The starting design was a 91-residue minibinder, built largely of β-strands and set against a transposase IS4-like domain-containing protein from Gammaproteobacteria. All structures and outcomes described here came from a structure prediction model rather than from measurement, and real binding may differ.

Target sequence: MDAPIHSPGYSCLCKRGKTLDVQYRTKPTTQGFIDIVVDSTGLKVYGHGEWHTRKHRASKRRTWRKLHLAIDAASHDIVSAELSMVNVSDGEVLGDLLRSLRRNVDRVTGAGAYDTRDCYDEIAAKGAVARIPPRENAQYWEKGHPRNSAIILMHQFGLKHWKEKSGYHERSVAETGVYRFKQLTGDKLTSRTFNSQHTEVMIKAKVINTMNRLGMPEYR

Starting binder sequence: MWKVRKIEAQLKDDDQSVVFEANGGKKQISFNKDGNLFIIMTDKDGEPWQYEFDIDKDDDYELEYKEDKNLKLKIEIDKDRNLKIEVKEKQ

Structure prediction before any mutation:
């Protein structure tokens, strides 16, 4: 068969790990509410085949996975993690990050990549409030939608003012968490398969959370 | 014993792709929103691999890919997003 033209979709190309159904939760919790910050980063993986570019300057090629993290803003613990293919948008993964989390969530802070209807729906379904900057060409949604107030502030006073007024600086916790993940583990995954790479990420997240506790009071 | 086939297509829209199977795995070639070449593959064990190449819209490209000792791909791309793919597979 010669090649049919096909439109790619998230579910066709996303491969999630086959690790045990071990979540950071087993049942509803009575713990207090947390504020989380979400972000993503690239992690290098080994390429499978060999590429050679013959004509013109070689374009830089990238072989990587996208790591998505949800981090407790107060404790700096990684409370949820997902691994995806590069072509999966950050917004497509937010629901998975939130649904795997059994903690009560008060606020979700994320960058403009999360400025989508689906993301606001998932945050609302979790019972949380979104802190997400509107994308530059954002249009108003239905009357009364909480996102509209962010657009009004941005149009009237600019994005910098919105960031200052909303407390968006708290997103730096995710940047620090990503940095710590890469410092501990390097910027690459050593496992060969997607499932093993996912397991590698989860183990490293647990190591980071353990290190957070070791920097605390000396009683155990 | 190499078996050769050729695939030709023009990807006019950013949401279109060329999809074919080779060496026991699915191969998919497309352009993303930034105009970069995006290639997703599975190998014979079902493991996913992805590659992204920065391309200049005013240039032609010729890419060669080898997978195991069983597959050779030659992918030609012109400035009008015409793709010519030569697939060599060991039988």
């Amino acid at each position: 068969m010669d090649a049919p033209i096909h439109s790619p979709g998230y579910s066709c190309l996303c491969k999630r790990g086959k690790t045990l159904d071990v979540q950071y939760r087993t049942k509803p919790t009575t713990q207090g509410f947390i504020d989380i910050v979400v972000d993503s980063t690239g992690l290098k993986v080994y390429g499978h085949g060999e590429w050679h570019t013959r004509k013109h300057r070689a374009s830089k090629r990238r072989t990587w996975r996208k790591l998505h993290l949800a981090i407790d803003a107060a404790s700096h613990d990684i409370v949820s993690a997902e691994l995806s293919m590069v072509n999966v948008s950050d917004g497509e993964v937010l629901g998975d990050l939130l649904r795997s989390l059994r903690r009560n969530v008060d606020r979700v802070t994320g960058a403009g990549a999360y400025d989508t209807r689906d993301c606001y729906d998932e945050i609302a379904a979790k019972g949380a409030v979104a802190r997400i900057p509107p994308r530059e060409n954002a249009q108003y949604w239905e009357k009364g939608h909480p996102r509209n107030s962010a657009i009004i502030l941005m149009h009237q006073f600019g994005l910098k003012h919105w960031k200052e007024k909303s407390g968006y600086h708290e997103r730096s916790v995710a940047e620090t968490g990503v940095y710590r993940f890469k410092q501990l583990t390097g910027d690459k995954l050593t496992s060969r398969t997607f499932n093993s790479q996912h397991t590698e990420v989860m183990i490293k997240a647990k190591v980071i959370n353990t290190m957070n506790r070791l920097g605390m009071p000396e009683y155990r | 014993m190499w078996k050769v086939r050729k695939i030709e297509a023009q990807l006019k829209d950013d949401d279109q792709s060329v999809v074919f199977e080779a060496n026991g795995g699915k191969k998919q070639i497309s352009f993303n929103k930034d105009g970069n070449l995006f290639i997703i593959m599975t190998d014979k064990d079902g493991e996913p691999w992805q590659y992204e190449f920065d391309i200049d819209k005013d240039d032609d490209y010729e890419l060669e890919y080898k997978e195991d000792k069983n597959l050779k791909l030659k992918i030609e791309i012109d400035k009008d997003r015409n793709l010519k793919i030569e697939v060599k597979e060991k039988q």

The binder met the target strand to strand. In its sixth strand, Glu62, Glu64 and Lys66 formed backbone hydrogen bonds with target Arg54, His52 and Glu50, while Glu52 in its fifth strand paired with target Arg62. Binder Ile39, Met41, Tyr51, Phe53, Leu63, Tyr65 and Ile75 gathered around target Trp51, and acidic side chains formed salt bridges with nearby target arginines. The binder's N-terminal region also lay along the target's N-terminal loop. Each step was compared with the best design up to that point, called the template.

In step 1, the predicted effect of K66R on binding was neutral. Binder residue 66 held target Glu50 through its backbone, and arginine kept that hydrogen bond, as one would expect of a bond that needs no side chain. A new backbone bond between binder Asp54 and target Lys60 brought no evident benefit, and the template stayed unchanged.

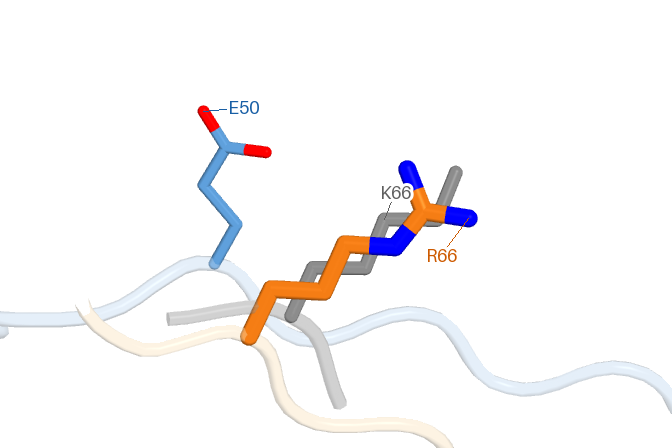
K66R beside target Glu50, with the old side chain in gray, the new one in orange and target residues in blue. Here and below, any dashes link polar atoms that lie close in one sampled model; the text counts only contacts that most of the models share.

In step 2, W49Q/Y65W was predicted to make a poorer binder than the template. Binder Trp49 had rested against target Gly47 and His48, and Tyr65 against Gly49 and Trp51. The variant could not be placed reliably on the target. Removing one aromatic ring and enlarging another may have spoiled the fit around this loop, but the two effects could not be separated.

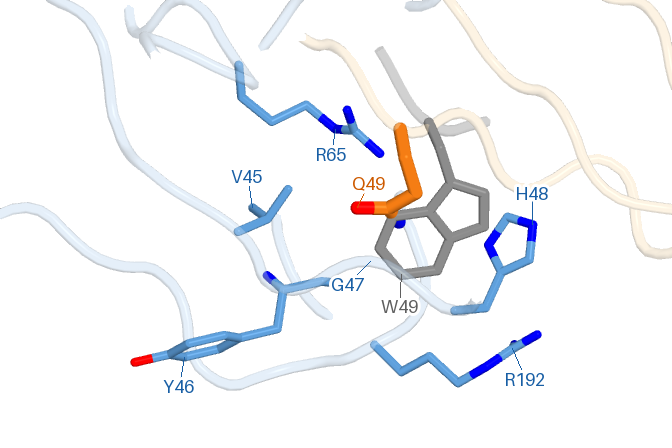
W49Q near target Tyr46, Gly47, His48, Arg65 and Arg192.

In step 3, D43E appeared to compromise predicted binding. Asp43, in the binder's fourth strand, had only grazed target His48, and with glutamate the binding position became uncertain. Since the charge was conserved, the extra length was the likelier problem, although so faint a contact explained little.

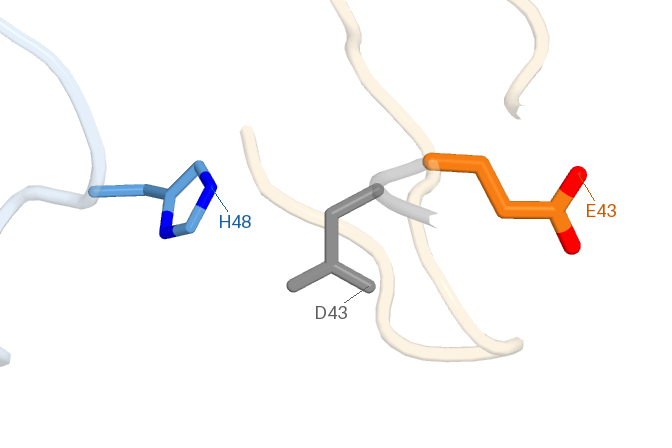
D43E near target His48, with the variant laid onto the earlier design's pose.

In step 4, the modelled effect of Q16L/Y65A was detrimental. Binder Gln16 had lain in a loop against target Ile5, and Tyr65 had covered target Gly49 and Trp51. No dependable complex emerged. Alanine could hardly replace the surface of an aromatic ring, which made it a plausible cause, but the leucine may have contributed too.

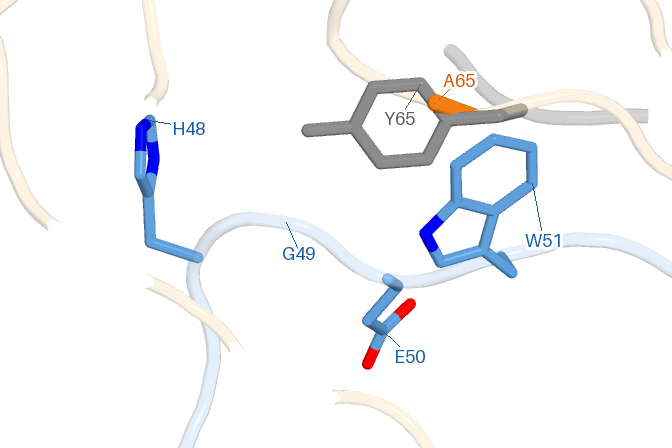
Y65A beside target His48, Gly49, Glu50 and Trp51.

In step 5, F38L/E67Y was expected to leave the binder weaker. Phe38, in its fourth strand, had leaned on target Asn87, and Glu67, in its sixth, on target His48. One mutation shrank a hydrophobic side chain and the other replaced an acid with a bulky ring. The variant's placement was too doubtful to show which mattered, and the starting design remained the template.

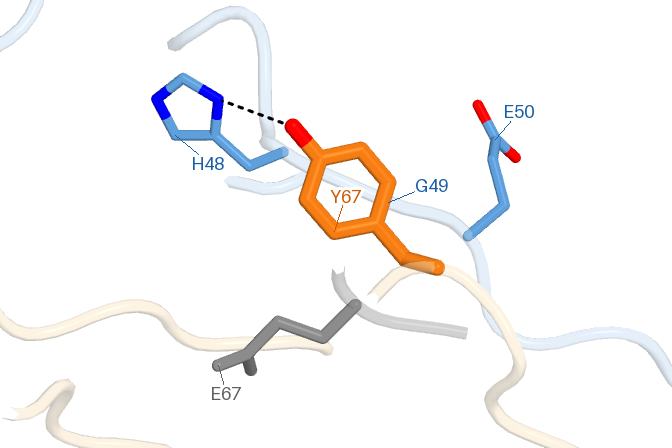
E67Y beside target His48, Gly49 and Glu50.

In step 6, Y65F appeared to boost predicted binding. Phenylalanine kept the tyrosine's contacts with target Gly49 and Trp51 and also reached His48. Elsewhere, binder Glu67 gained a hydrogen bond to target His48, Tyr51 met target Arg61, and Asp54 formed a backbone bond with target Lys60. A hydroxyl is costly to bury without a partner, and removing it may have let the ring settle closer to the loop. This variant became the template.

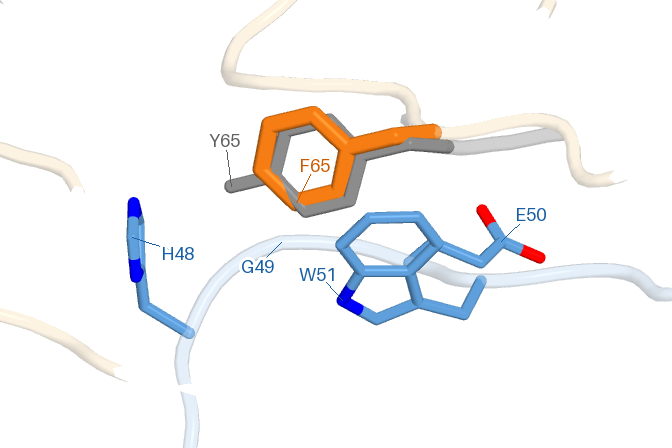
Y65F beside target His48, Gly49, Glu50 and Trp51.

In step 7, the computed effect of D59T was neutral. This binder loop residue gave up a salt bridge with target Arg57 and rested against His56 instead. Exposed salt bridges often contribute little because water competes for both charges, so the exchange may have been roughly even. The template kept Asp59.

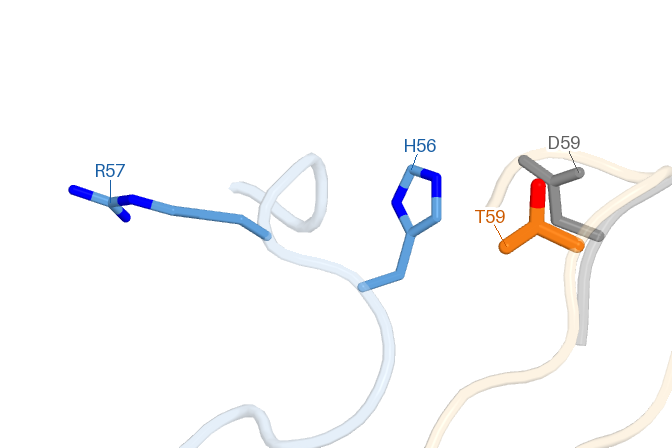
D59T near target His56 and Arg57.

In step 8, E8K/D14P was predicted to give a better binder. Glu8, in the binder's first strand, had contacted target Met1, which lysine merely brushed. Loop residue 14 had no consistent target contact before or after, so the contacts did not account for the gain. Proline may have stiffened the loop, or the shift in charge may have helped, but neither mutation was tested alone. Both were carried forward.

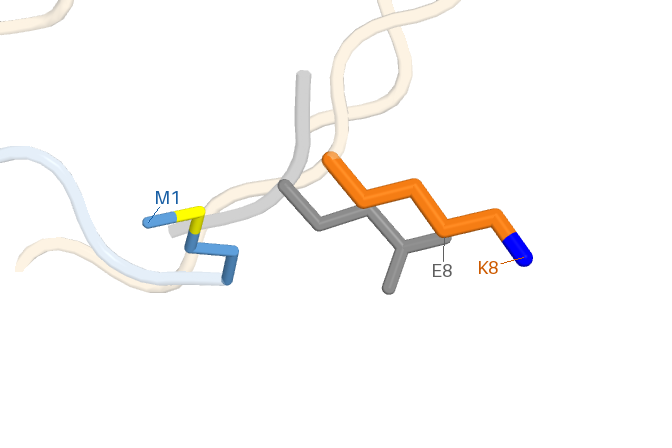
E8K near target Met1.

In step 9, D43L appeared to compromise predicted binding severely. Leucine replaced the binder aspartate at the fringe of target His48, and the model no longer settled on a trustworthy complex. Both a longer acid and a hydrophobic residue had now fared worse here, suggesting a need for a short, polar side chain.

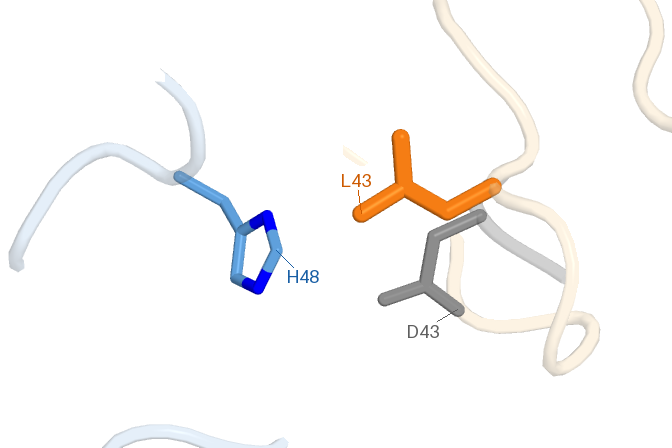
D43L near target His48.

In step 10, the predicted effect of L63I was favorable. Leu63, in the binder's sixth strand, had touched target Trp51 and Thr53. Isoleucine retained only Trp51, and binder Ile75 lost contact with that tryptophan, so added contact was not the explanation. β-branched residues suit strands, and isoleucine may have steadied the one that paired with the target. It joined the template.

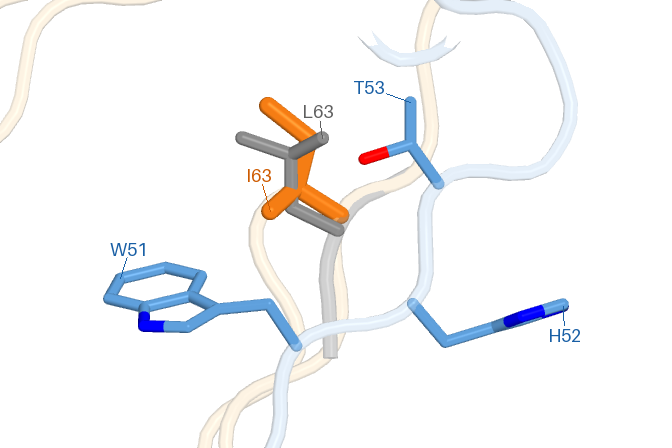
L63I beside target Trp51, His52 and Thr53.

In step 11, Q28K was expected to leave binding essentially unchanged. Gln28, in the binder's third strand, had no lasting contact with the target, and lysine only skimmed target Ser7 and Tyr10. Neither offered a negative charge for it to pair with, and the mutation was not kept.

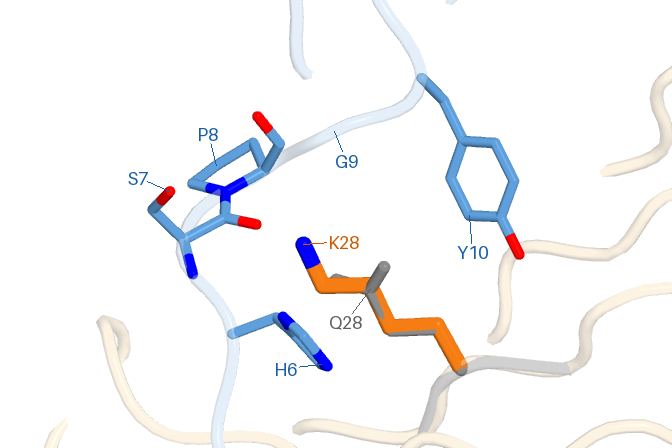
Q28K near target Ser7, Pro8 and Tyr10, with the old binder laid onto the new pose.

In step 12, N36M appeared to weaken predicted binding greatly. Asn36, in the binder's fourth strand, had been at the edge of target Arg62, and methionine made fuller contact with it. That added contact did not explain the loss. One possibility was that a long nonpolar side chain suited this charged spot poorly, since the arginine also paired with binder acids. The asparagine stayed.

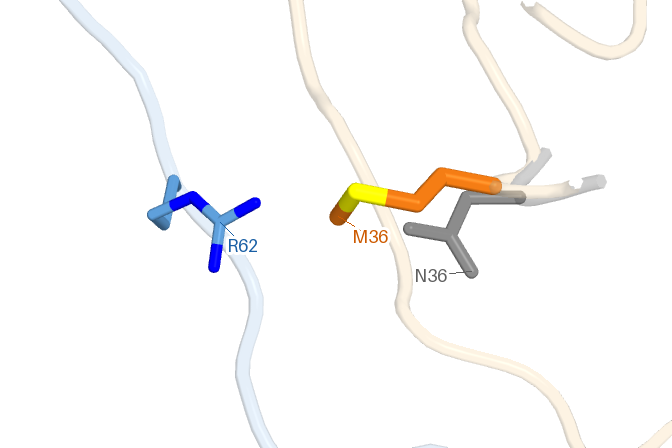
N36M beside target Arg62, with the old binder laid onto the new pose.

In step 13, the modelled effect of F38E was favorable. Binder Phe38 had lain against target Asn87, whereas glutamate only brushed Val86. Binder Gln50 also shifted, gaining a hydrogen bond to the backbone of target Trp64 while losing one to Val86 and its contact with Met85. These changes gave no clear reason for the gain, though an acid may have suited this arginine-rich target better than a ring beside polar Asn87. The variant became the template.

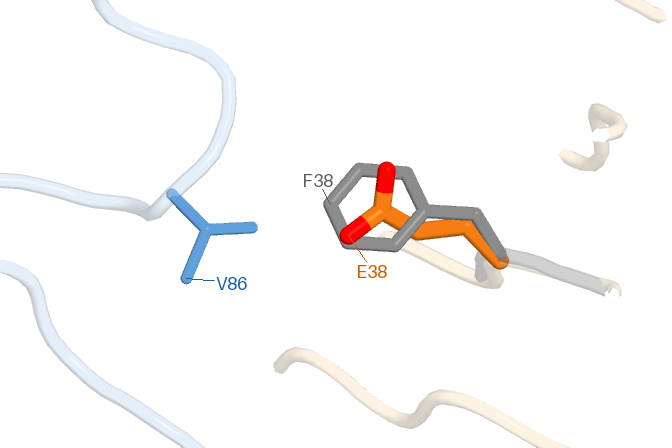
F38E near target Val86, with the old binder laid onto the new pose.

In step 14, F65G was predicted to make a far poorer binder. The phenylalanine had spanned target His48, Gly49 and Trp51, while glycine scarcely reached Glu50 and Trp51. Binder Met41 and Tyr51 lost interactions with target His48, and Trp49 left Gly47. New contacts, including binder Leu73 against target Trp51 and a salt bridge from Lys66 to target Glu50, did not compensate. The ring apparently supported the surrounding interface, and glycine may also have loosened the strand.

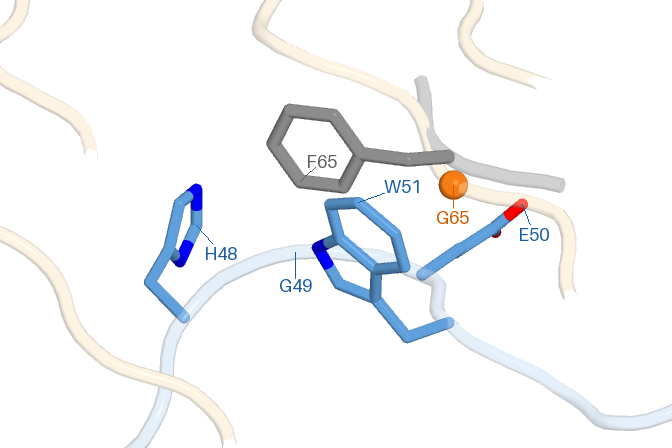
F65G beside target His48, Gly49, Glu50 and Trp51.

In step 15, V18A/E67D appeared to compromise predicted binding badly. Binder Val18 had made no regular target contact, and alanine lightly touched target Ala3 and Pro4. Binder Glu67 had hydrogen-bonded to target His48, but the shorter aspartate hardly reached it. The Met41 contact and Tyr51 hydrogen bond to that histidine vanished, as did the bond from the binder's Gln50 backbone to target Thr63. Lost reach was a reasonable explanation, although alanine could also have weakened the binder's second strand.

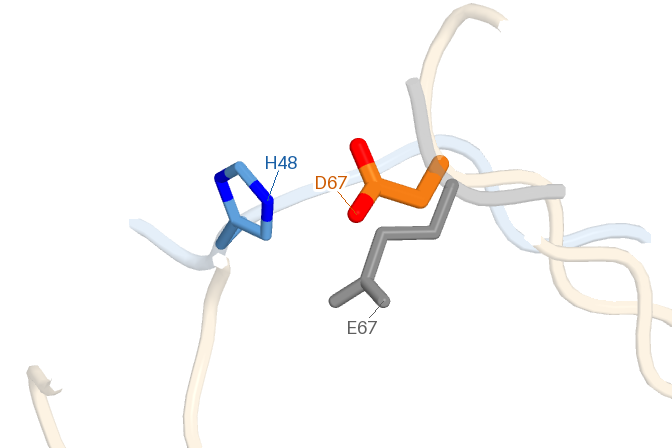
E67D near target His48.

In step 16, the computed effect of I40V was detrimental. Ile40, in the binder's fourth strand, had fitted against target Leu13 and Asn87. Valine, one carbon smaller, lost Leu13 and only grazed Met85 and Asn87, and the bond from the binder's Gln50 backbone to target Thr63 disappeared. Isoleucine's extra length seemed necessary to reach the leucine, and it was retained.

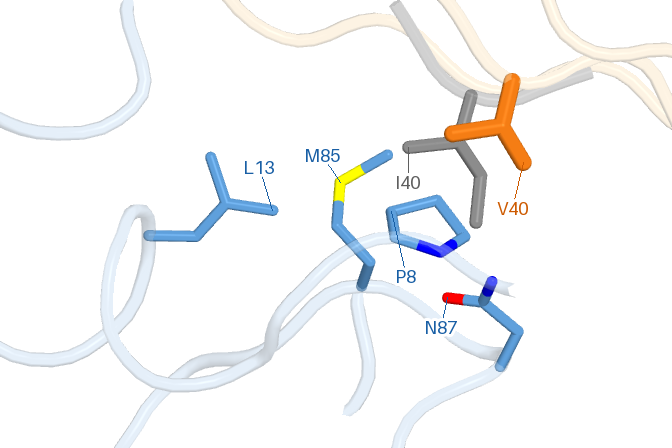
I40V among target Pro8, Leu13, Met85 and Asn87.

In step 17, F65Y was expected to leave the binder much weaker. The restored tyrosine still met target Gly49 and Trp51, but no longer His48. Binder Met41 also parted from that histidine, Tyr51 lost its hydrogen bond to it, and Gln50 lost its backbone bond to target Thr63. This reversal of step 6 supported the inference that the site had no good place for a hydroxyl.

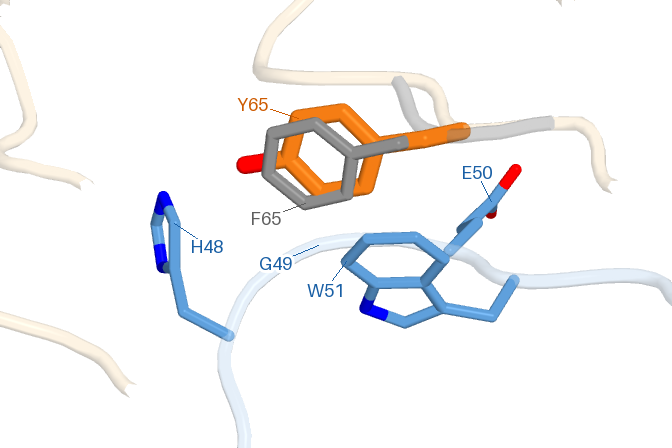
F65Y beside target His48, Gly49, Glu50 and Trp51.

In step 18, D43L/E64L appeared to reduce predicted binding sharply. Binder Leu43 pressed against target His48, which aspartate had only grazed, while Met41 lost contact with it. Binder Leu64 kept the backbone bond to target His52 but could not form glutamate's salt bridge with Arg54. Contacts also shifted around target Met85, Asn87, Arg192 and Phe194. Because D43L alone had been very damaging in step 9, the cost of the lost salt bridge remained unknown.

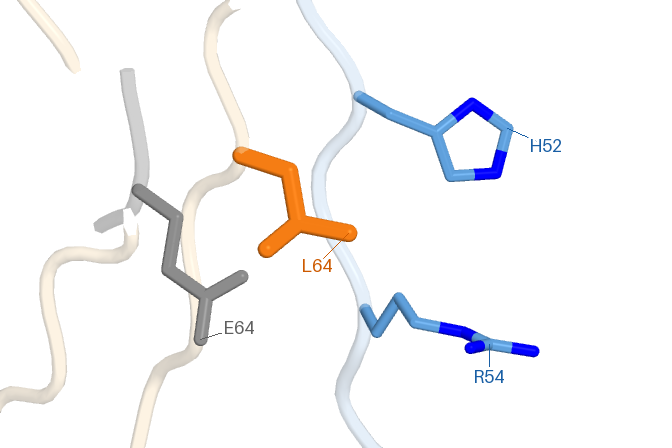
E64L beside target His52 and Arg54.

The best design overall was the template from step 13, which carried E8K/D14P/F38E/L63I/Y65F. It was predicted to bind far better than the starting design, and its interface was modelled with confidence.

Final binder sequence: MWKVRKIKAQLKDPDQSVVFEANGGKKQISFNKDGNLEIIMTDKDGEPWQYEFDIDKDDDYEIEFKEDKNLKLKIEIDKDRNLKIEVKEKQ

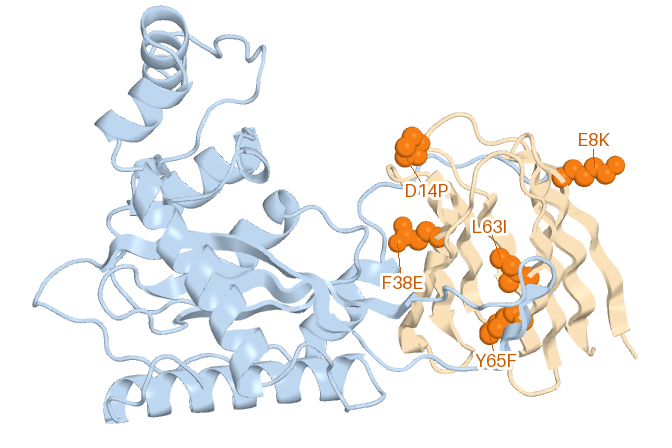
The final complex, with the target in pale blue, the binder in pale orange and side chains that differ from the start as orange spheres.

Taken together, the predictions favored a binder that paired its strands with target Glu50, His52, Arg54 and Arg62 and enclosed target Trp51 and His48. Position 65 gave the clearest lesson, preferring phenylalanine to both tyrosine and glycine. Ile39, Met41, Tyr51, Phe53 and Ile63 completed the largely hydrophobic surface around the tryptophan, while Met41, Trp49, Tyr51 and Glu67 surrounded the histidine. Position 40 preferred isoleucine, which reached target Leu13. Binder Glu52, Asp54 and Glu64 supplied acids for target arginines, although their individual value was not isolated.

The predictions also favored glutamate over phenylalanine at binder position 38, isoleucine over leucine at 63, and Lys8 and Pro14 as a pair. Positions 28, 59 and 66 tolerated the mutations tried. The changes to avoid were a larger side chain in place of Asp43, methionine at 36, a shorter side chain at 40, and either a hydroxyl or loss of the ring at 65. Keeping Trp49 and Glu67 looked prudent, though both were only ever changed alongside another residue.